# A nanobody against a Campylobacter nickel transporter subunit

The starting design is a nanobody (VHH) that rests its three CDR loops and part of its framework against helices and loops of the ATP-binding protein of a Campylobacter nickel ABC transporter. Every structure and binding effect described here is computed, not measured.

Target sequence: MIEARNLSLKKDKNFFLQDISFSTKTNESLAILGKNGSGKSLLARSFIRLFDKEFNLNATKFKVDEIDIINTKHLRLLRTQIALIFQDAKACFHPLLNIGELFDISLKTNGKLNKKARKELAFSCLENLNLSDLNRIWHSYSHQLSSGMAMRVQIALALALDAKLFICDEITANLDSKNALIVLDSLAKLKQNGKTLIIISHDLEPVRELADKILVLENGKNVEFKSKNDFFSHPSSSFAKELIRINEELLCF

Starting nanobody: QVQLVETGGGLVQPGGSLRLSCTASWFDIEEYDMHWVRQAPGKGLEWLSSIYGESDSTSYADSVKGRFTISRDNAKNTLYLQMNSLQPDDTAVYFCARFDFFVAGGGGEYWGQGTQVTVSS

In silico complex, binder last:
Amino acid sequence: MIEARNLSLKKDKNFFLQDISFSTKTNESLAILGKNGSGKSLLARSFIRLFDKEFNLNATKFKVDEIDIINTKHLRLLRTQIALIFQDAKACFHPLLNIGELFDISLKTNGKLNKKARKELAFSCLENLNLSDLNRIWHSYSHQLSSGMAMRVQIALALALDAKLFICDEITANLDSKNALIVLDSLAKLKQNGKTLIIISHDLEPVRELADKILVLENGKNVEFKSKNDFFSHPSSSFAKELIRINEELLCF
Amino acid sequence: QVQLVETGGGLVQPGGSLRLSCTASWFDIEEYDMHWVRQAPGKGLEWLSSIYGESDSTSYADSVKGRFTISRDNAKNTLYLQMNSLQPDDTAVYFCARFDFFVAGGGGEYWGQGTQVTVSS
């Protein structure tokens, strides 16, 4: 369950997010839509307080289940329970460690498993993301992975850390259609297994496949929040109407 | 903007010791994983050590385990690397870094400018 009320993000006197309110039920997925620069990625970063000290994040309420995002003192725990999955998966990997070292160091600091158990958990999670040849991946560096492989490794690491919320920021945008479908299917299975999803996308395919509710942002403000069915049937914001119109024209050709 | 500034490098004889410092600005180092990395002349980057956010847990590369000690002073927002039993092969530019691992959502790579350590008789 996600609850946000009067969420704002400021730098100096300028609002980058202003008065954002929404809520989702347990196991409901959310799509966040809007133009580039509308605040989608800033809202995503807000869930893990990923800002320099010059930013000031405030809300009357901002919670994911029992986690009070604004007031928690356990930032590492926050950032393991809530995983932000970026479009450029390779930018999230340690630049000097191979994948196996990355898994081992990440799991060592967040659990009590021995080295063998950490590798077994990691392999299980990698298999769940439809990766094979796991020993080769284990010894690979990020630059030796395809974009589709790097994306699935990123998700597998979050799964191994037992993340509860997966915030997926344009994660299929640079994937070919086959790899995009594999990633979307994997996310659907995570949702079935009790994980919560937030989907940031310019494409409506991930939204149709995974979202239950849709939030539209414009200039750092909430301009529309409704169920997926109402969004497609009765869009109210100009952005939503235009996005649906363009998507329907592409399907006719 | 995130800044990291290393100090404490210099010339030292084999078997000697140095303590490197790295002062962070615009974030609290206790909240993030922090790292020491070096680059020897004509070589690639070599990870040396990490200290983890909100914890006193540390990790070391085998090449420096037992000789180097990573620590931090949260009140001074400063990361340290105590280097003992230095050998000529330890000659390198030493960097402190903040890598926002996957856990931190890929917030970026932040590097200092580096400090030169030269081990020579």

Numbering runs sequentially along each chain, without an antibody scheme.

In CDR1, Asp28 and Asp33 form salt bridges with target Lys53 and Arg76, respectively. CDR2 lies against target residues 74–76, Ile105 and Thr109. The phenylalanines of CDR3 cover a patch including target His94, Leu102 and Leu157, while framework Val37, Leu45 and Trp47 gather around target Leu96.

## Around the target's arginines

What does Y32K, in CDR1, do to the starting design?

Prediction: Computed affinity is lower, so the start is kept. Tyr32 lies against target Arg79 and hydrogen-bonds to it. Lysine would put a positive charge beside that arginine, which suggests repulsion, but the mutant cannot be placed reliably enough to tell.

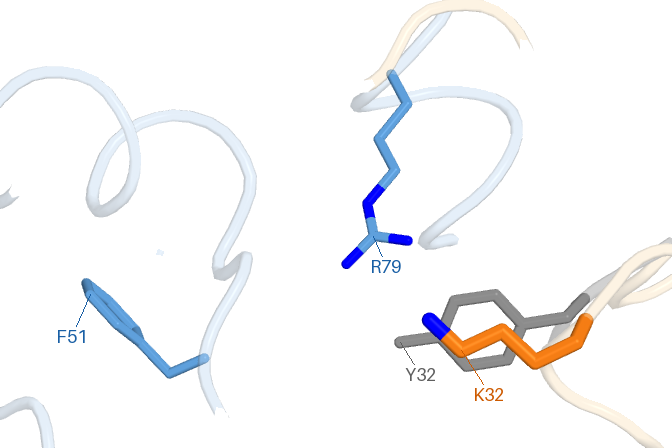
Y32K near target Phe51 and Arg79, with the old side chain in gray, the new one in orange and target residues in blue. Throughout, dashed lines are the polar contacts of just the one model drawn; some don't hold up in repeat predictions, and the text doesn't count them.

How does a mutant with E54L in CDR2 and G106M in CDR3 fare?

Prediction: Modelled affinity is about the same, and neither mutation is retained. Glu54 hydrogen-bonds to the backbone of target Leu75 and Arg76. Leucine's side chain cannot, and rests on target Lys73 and His74. Met106 reaches target Leu50, Phe86 and Ala91, where glycine offers little contact. The nanobody also shifts, trading the salt bridge from Asp28 to target Lys53 for one from Asp100 to target Arg79. Gains and losses may cancel.

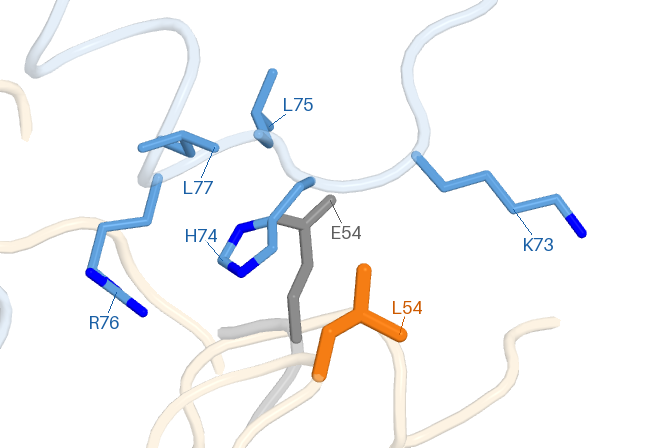
E54L beside target Lys73, His74, Leu75, Arg76 and Leu77.

What follows from Y52Q in CDR2?

Prediction: The mutant has higher predicted affinity and becomes the best design so far. Tyr52 leans on target Ile105 and Thr109, whereas Gln52 sits against Arg76 and Thr109 and hydrogen-bonds to the threonine. A slimmer, flexible amide seems to suit this partly polar spot.

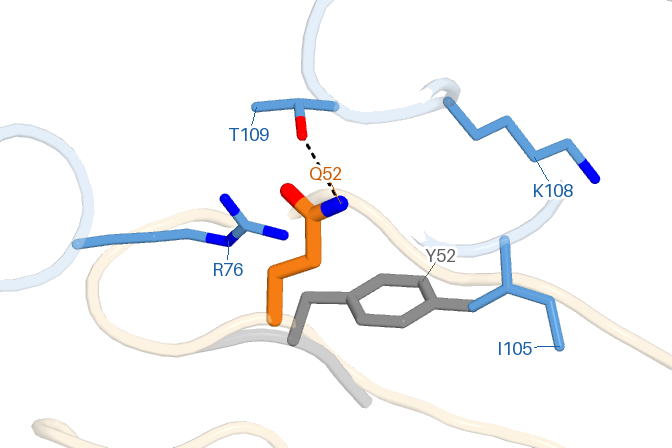
Y52Q among target Arg76, Ile105, Lys108 and Thr109.

With Gln52 in place, what do F27Y and Y32M do in CDR1?

Prediction: Together they lower the expected affinity and are dropped. Either ring at position 27 only grazes target Lys53. Met32 preserves the contact with target Arg79 and adds Leu75, but binder Arg98 now lies near Arg79, and binder Phe102 leaves target Leu161. The neighbouring positive charges may contribute, though neither mutation can be blamed alone.

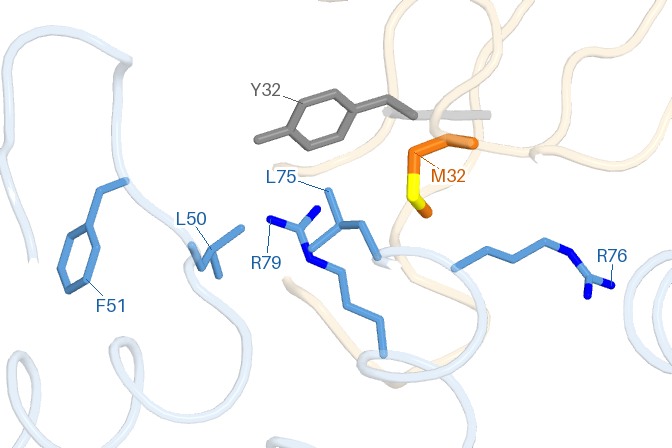
Y32M with target Leu50, Phe51, Leu75, Arg76 and Arg79.

What about Q52H with S59L, both in CDR2?

Prediction: Modelled affinity is lower, so Gln52 and Ser59 stay. His52 touches the same target residues as glutamine but hydrogen-bonds to Arg76 instead of Thr109. Leu59 settles against target Ile105 and Lys108, while binder Trp47 loses Ile105 and binder Phe102 loses target Thr80 and Leu161. The new packing may come at the expense of the old.

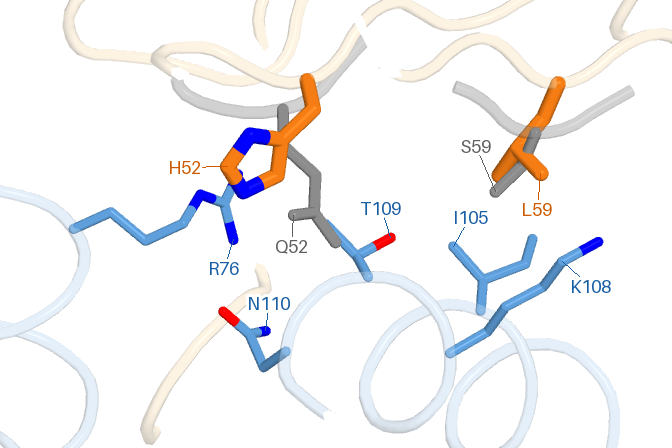
Q52H and S59L near target Arg76, Ile105, Lys108, Thr109 and Asn110.

## Along CDR1 and CDR3

How does F27S, in CDR1, compare with the best design so far?

Prediction: It comes out lower in computed affinity and is set aside. Phe27 only brushes target Lys53, serine makes no lasting target contact, and binder Phe102 loses target Thr80. These contacts explain little, but the ring might help hold CDR1 in shape.

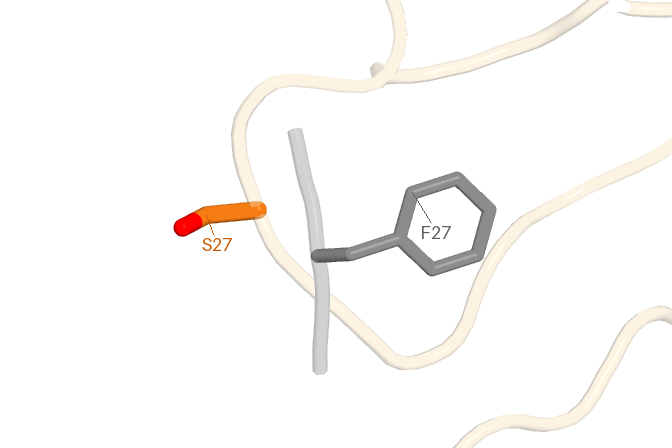
F27S, with the old binder laid onto the new pose and no target residue near enough to draw.

What happens when D28Q removes the neighbouring negative charge?

Prediction: Expected affinity hardly moves, and Asp28 remains. Its salt bridge with target Lys53 gives way to a glancing contact, while binder Glu54 gains packing against target Arg76. The bridge may be worth little, as is common for ion pairs exposed to water.

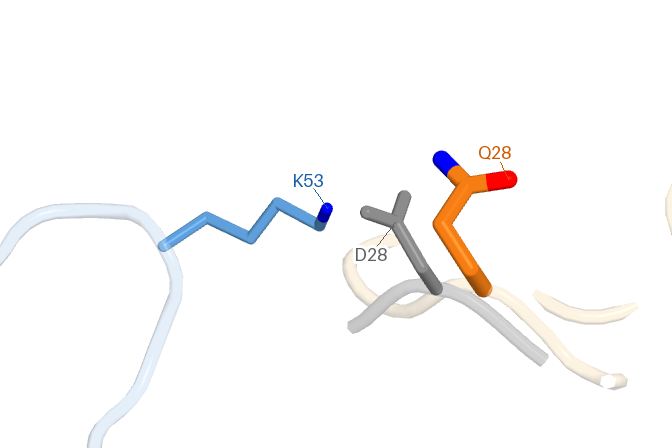
D28Q beside target Lys53.

What happens when G105E adds a negative charge to CDR3?

Prediction: Computed affinity is essentially unchanged, so glycine stays. Gly105 skims target Phe86, and glutamate adds only faint contacts with target Arg45 and Cys92, forming no salt bridge. Elsewhere, binder Glu54 gains packing against target Arg76 and binder Phe101 loses target Ile105. The acid appears to find no firm partner.

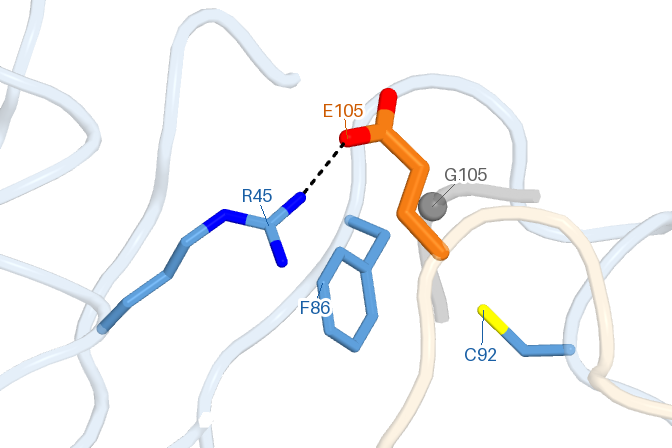
G105E near target Arg45, Phe86 and Cys92.

What is the effect of W26E and D33Y together in CDR1?

Prediction: Modelled affinity is much higher, and both join Gln52 in the best design so far. Position 26 touches the target only lightly before and after. Tyr33 gives up aspartate's salt bridge with target Arg76 to lie against Thr109, and binder Ser57 gains packing and a hydrogen bond with that same threonine. Binder Phe102 loses target Thr80. A closer fit around Thr109 is a plausible explanation, but the pair does not reveal each mutation's share.

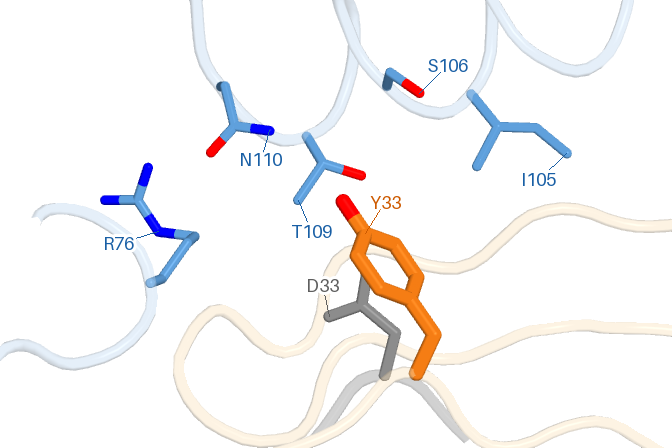
D33Y among target Arg76, Ile105, Ser106, Thr109 and Asn110.

## Across CDR2 and CDR3

How does this design respond to S55D in CDR2 and F102G in CDR3?

Prediction: Its computed affinity falls much lower, and the pair is discarded. Phe102 fits against target Ser106 and Leu157, whereas glycine scarcely reaches Cys92 and Leu157. Position 55 stays peripheral, but adjacent Glu54 loses its hydrogen bonds to the target backbone. New packing by binder Val103 and Ala104 apparently cannot compensate. The missing ring, the disturbed CDR2 or both could be responsible.

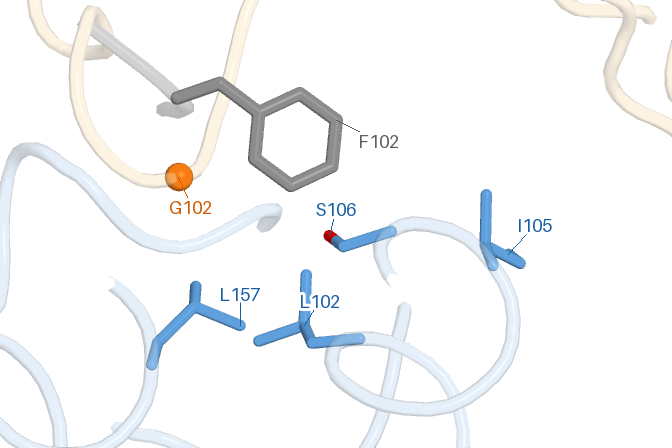
F102G with target Leu102, Ile105, Ser106 and Leu157.

What do S59V in CDR2 and A104L in CDR3 do together?

Prediction: Expected affinity is far lower, so neither is kept. Beforehand, Ser59 rests on target Ile105 and Ala104 on target Phe86. Larger side chains might crowd these sites, but the mutant has no dependable bound structure to confirm it.

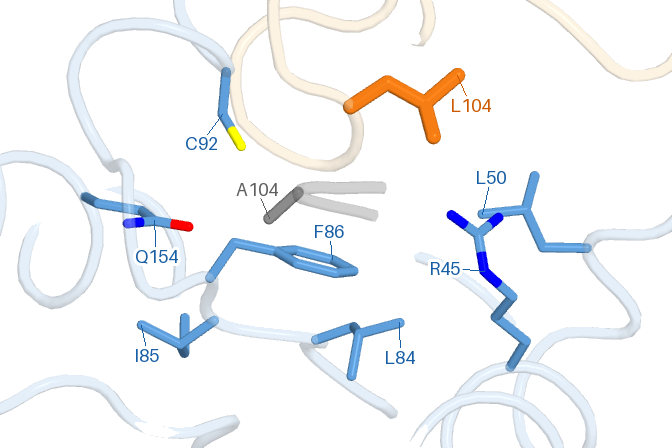
A104L laid onto the earlier design's pose, near target Arg45, Leu50, Leu84, Phe86, Cys92 and Gln154.

## Around the target's histidines

Where does H35L in CDR1, paired with G106I in CDR3, leave the design?

Prediction: This mutant is much lower in modelled affinity and is not carried forward. His35 touches and hydrogen-bonds to target His94, while Gly106 just reaches target Phe86. Leucine cannot supply that bond, and branched isoleucine may restrict the loop. Both explanations are tentative because the mutant's placement is uncertain.

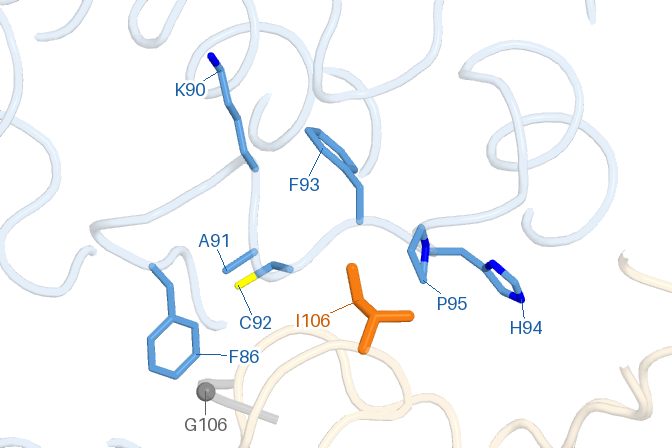
G106I laid onto the earlier design's pose, beside target Phe86 and Lys90 through Pro95.

What does H35N do by itself?

Prediction: Computed affinity stays about level, and His35 is retained. Asparagine gives up the packing against target His94 but preserves the hydrogen bond, and binder Phe102 picks up target Gln154. This suggests that the polar link matters more than the ring.

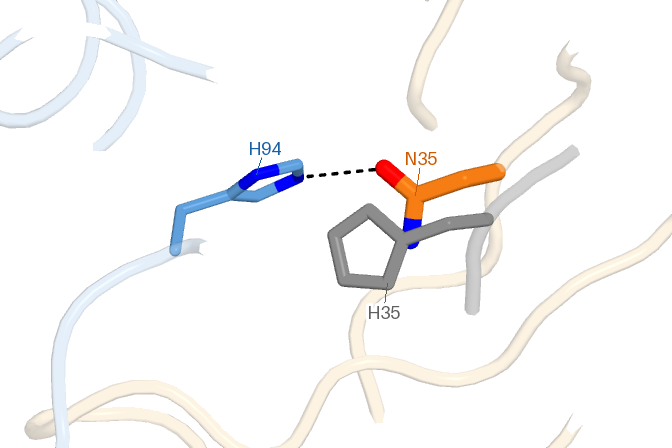
H35N beside target His94.

What if Y33D restores the original CDR1 aspartate while E54D shortens the CDR2 acid?

Prediction: The result is lower predicted affinity, so Tyr33 and Glu54 stay. Asp33 regains the salt bridge with target Arg76, and Asp54 maintains glutamate's contacts, including its bonds to the target backbone. Binder Ser57 lets go of target Thr109, although Gln52 gains hydrogen bonds to that threonine and the backbone of target Ile105. Losing the Tyr33 and Ser57 contacts may outweigh those gains.

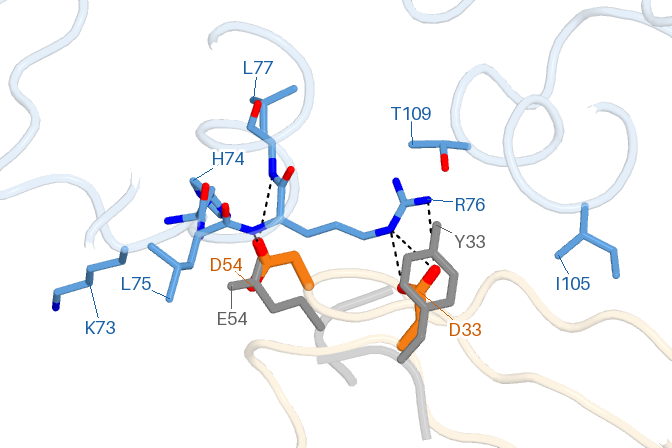
E54D and Y33D with target Lys73 through Leu77, Ile105 and Thr109.

And what does E54D do with Tyr33 left in place?

Prediction: Modelled affinity is far lower than in the best design so far, which keeps Glu54. Asp54 forms a salt bridge with target Arg76 but loses the packing against target His74 and Leu75 and the backbone hydrogen bonds. Binder His35 also loses its packing against target His94. With Asp33 present, Asp54 keeps those backbone bonds and the penalty is smaller. One reading is that Asp33 occupies the arginine, which otherwise diverts the shorter acid.

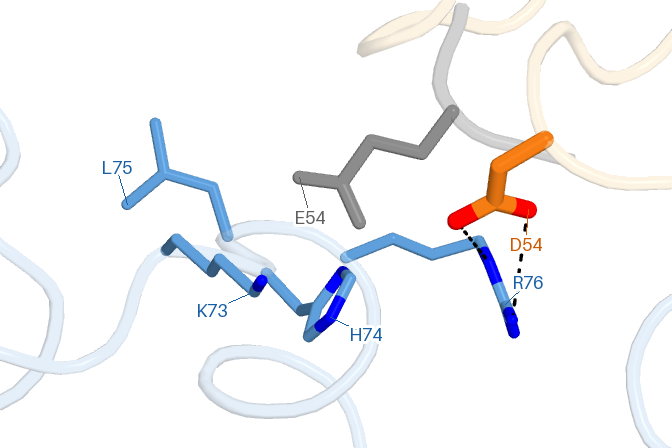
E54D near target Lys73, His74, Leu75 and Arg76.

## The whole interface

The best design overall carries W26E, D33Y and Y52Q. Its predicted affinity is much higher than the start's, and its interface is modelled with moderate confidence.

Final nanobody: QVQLVETGGGLVQPGGSLRLSCTASEFDIEEYYMHWVRQAPGKGLEWLSSIQGESDSTSYADSVKGRFTISRDNAKNTLYLQMNSLQPDDTAVYFCARFDFFVAGGGGEYWGQGTQVTVSS

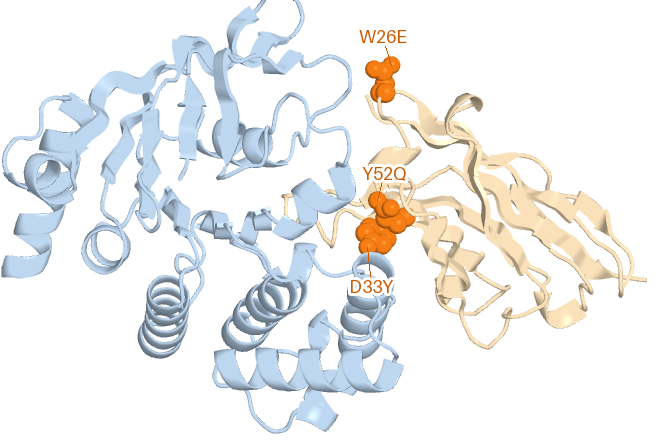
The final complex, with the target pale blue, the binder pale orange and side chains that differ from the start as orange spheres.

Around target Thr109, the predictions favor packing mixed with hydrogen bonding, supplied by binder Gln52, Ser57 and Tyr33, the last introduced together with Glu26. At binder position 54 they favor a glutamate that reaches the backbone of target Leu75 and Arg76, although leucine breaks even alongside Met106 in a shifted pose. At position 35, histidine or asparagine can serve as a polar partner for target His94.

The modelled hydrophobic contact comes largely from framework Val37, Leu45 and Trp47 around target Leu96, and from Phe99, Phe101, Phe102, Val103 and Ala104 in CDR3. Most of these positions are never varied, so their importance is inferred from structure.

The predictions disfavor serine at binder position 27, lysine at 32 and aspartate at 54. They also disfavor mutants that remove the Phe102 ring or enlarge Ser59 or Ala104, though that evidence comes only from paired mutations. A salt bridge alone is a poor guide here: one can vanish with little computed effect, and another can appear while predicted affinity drops.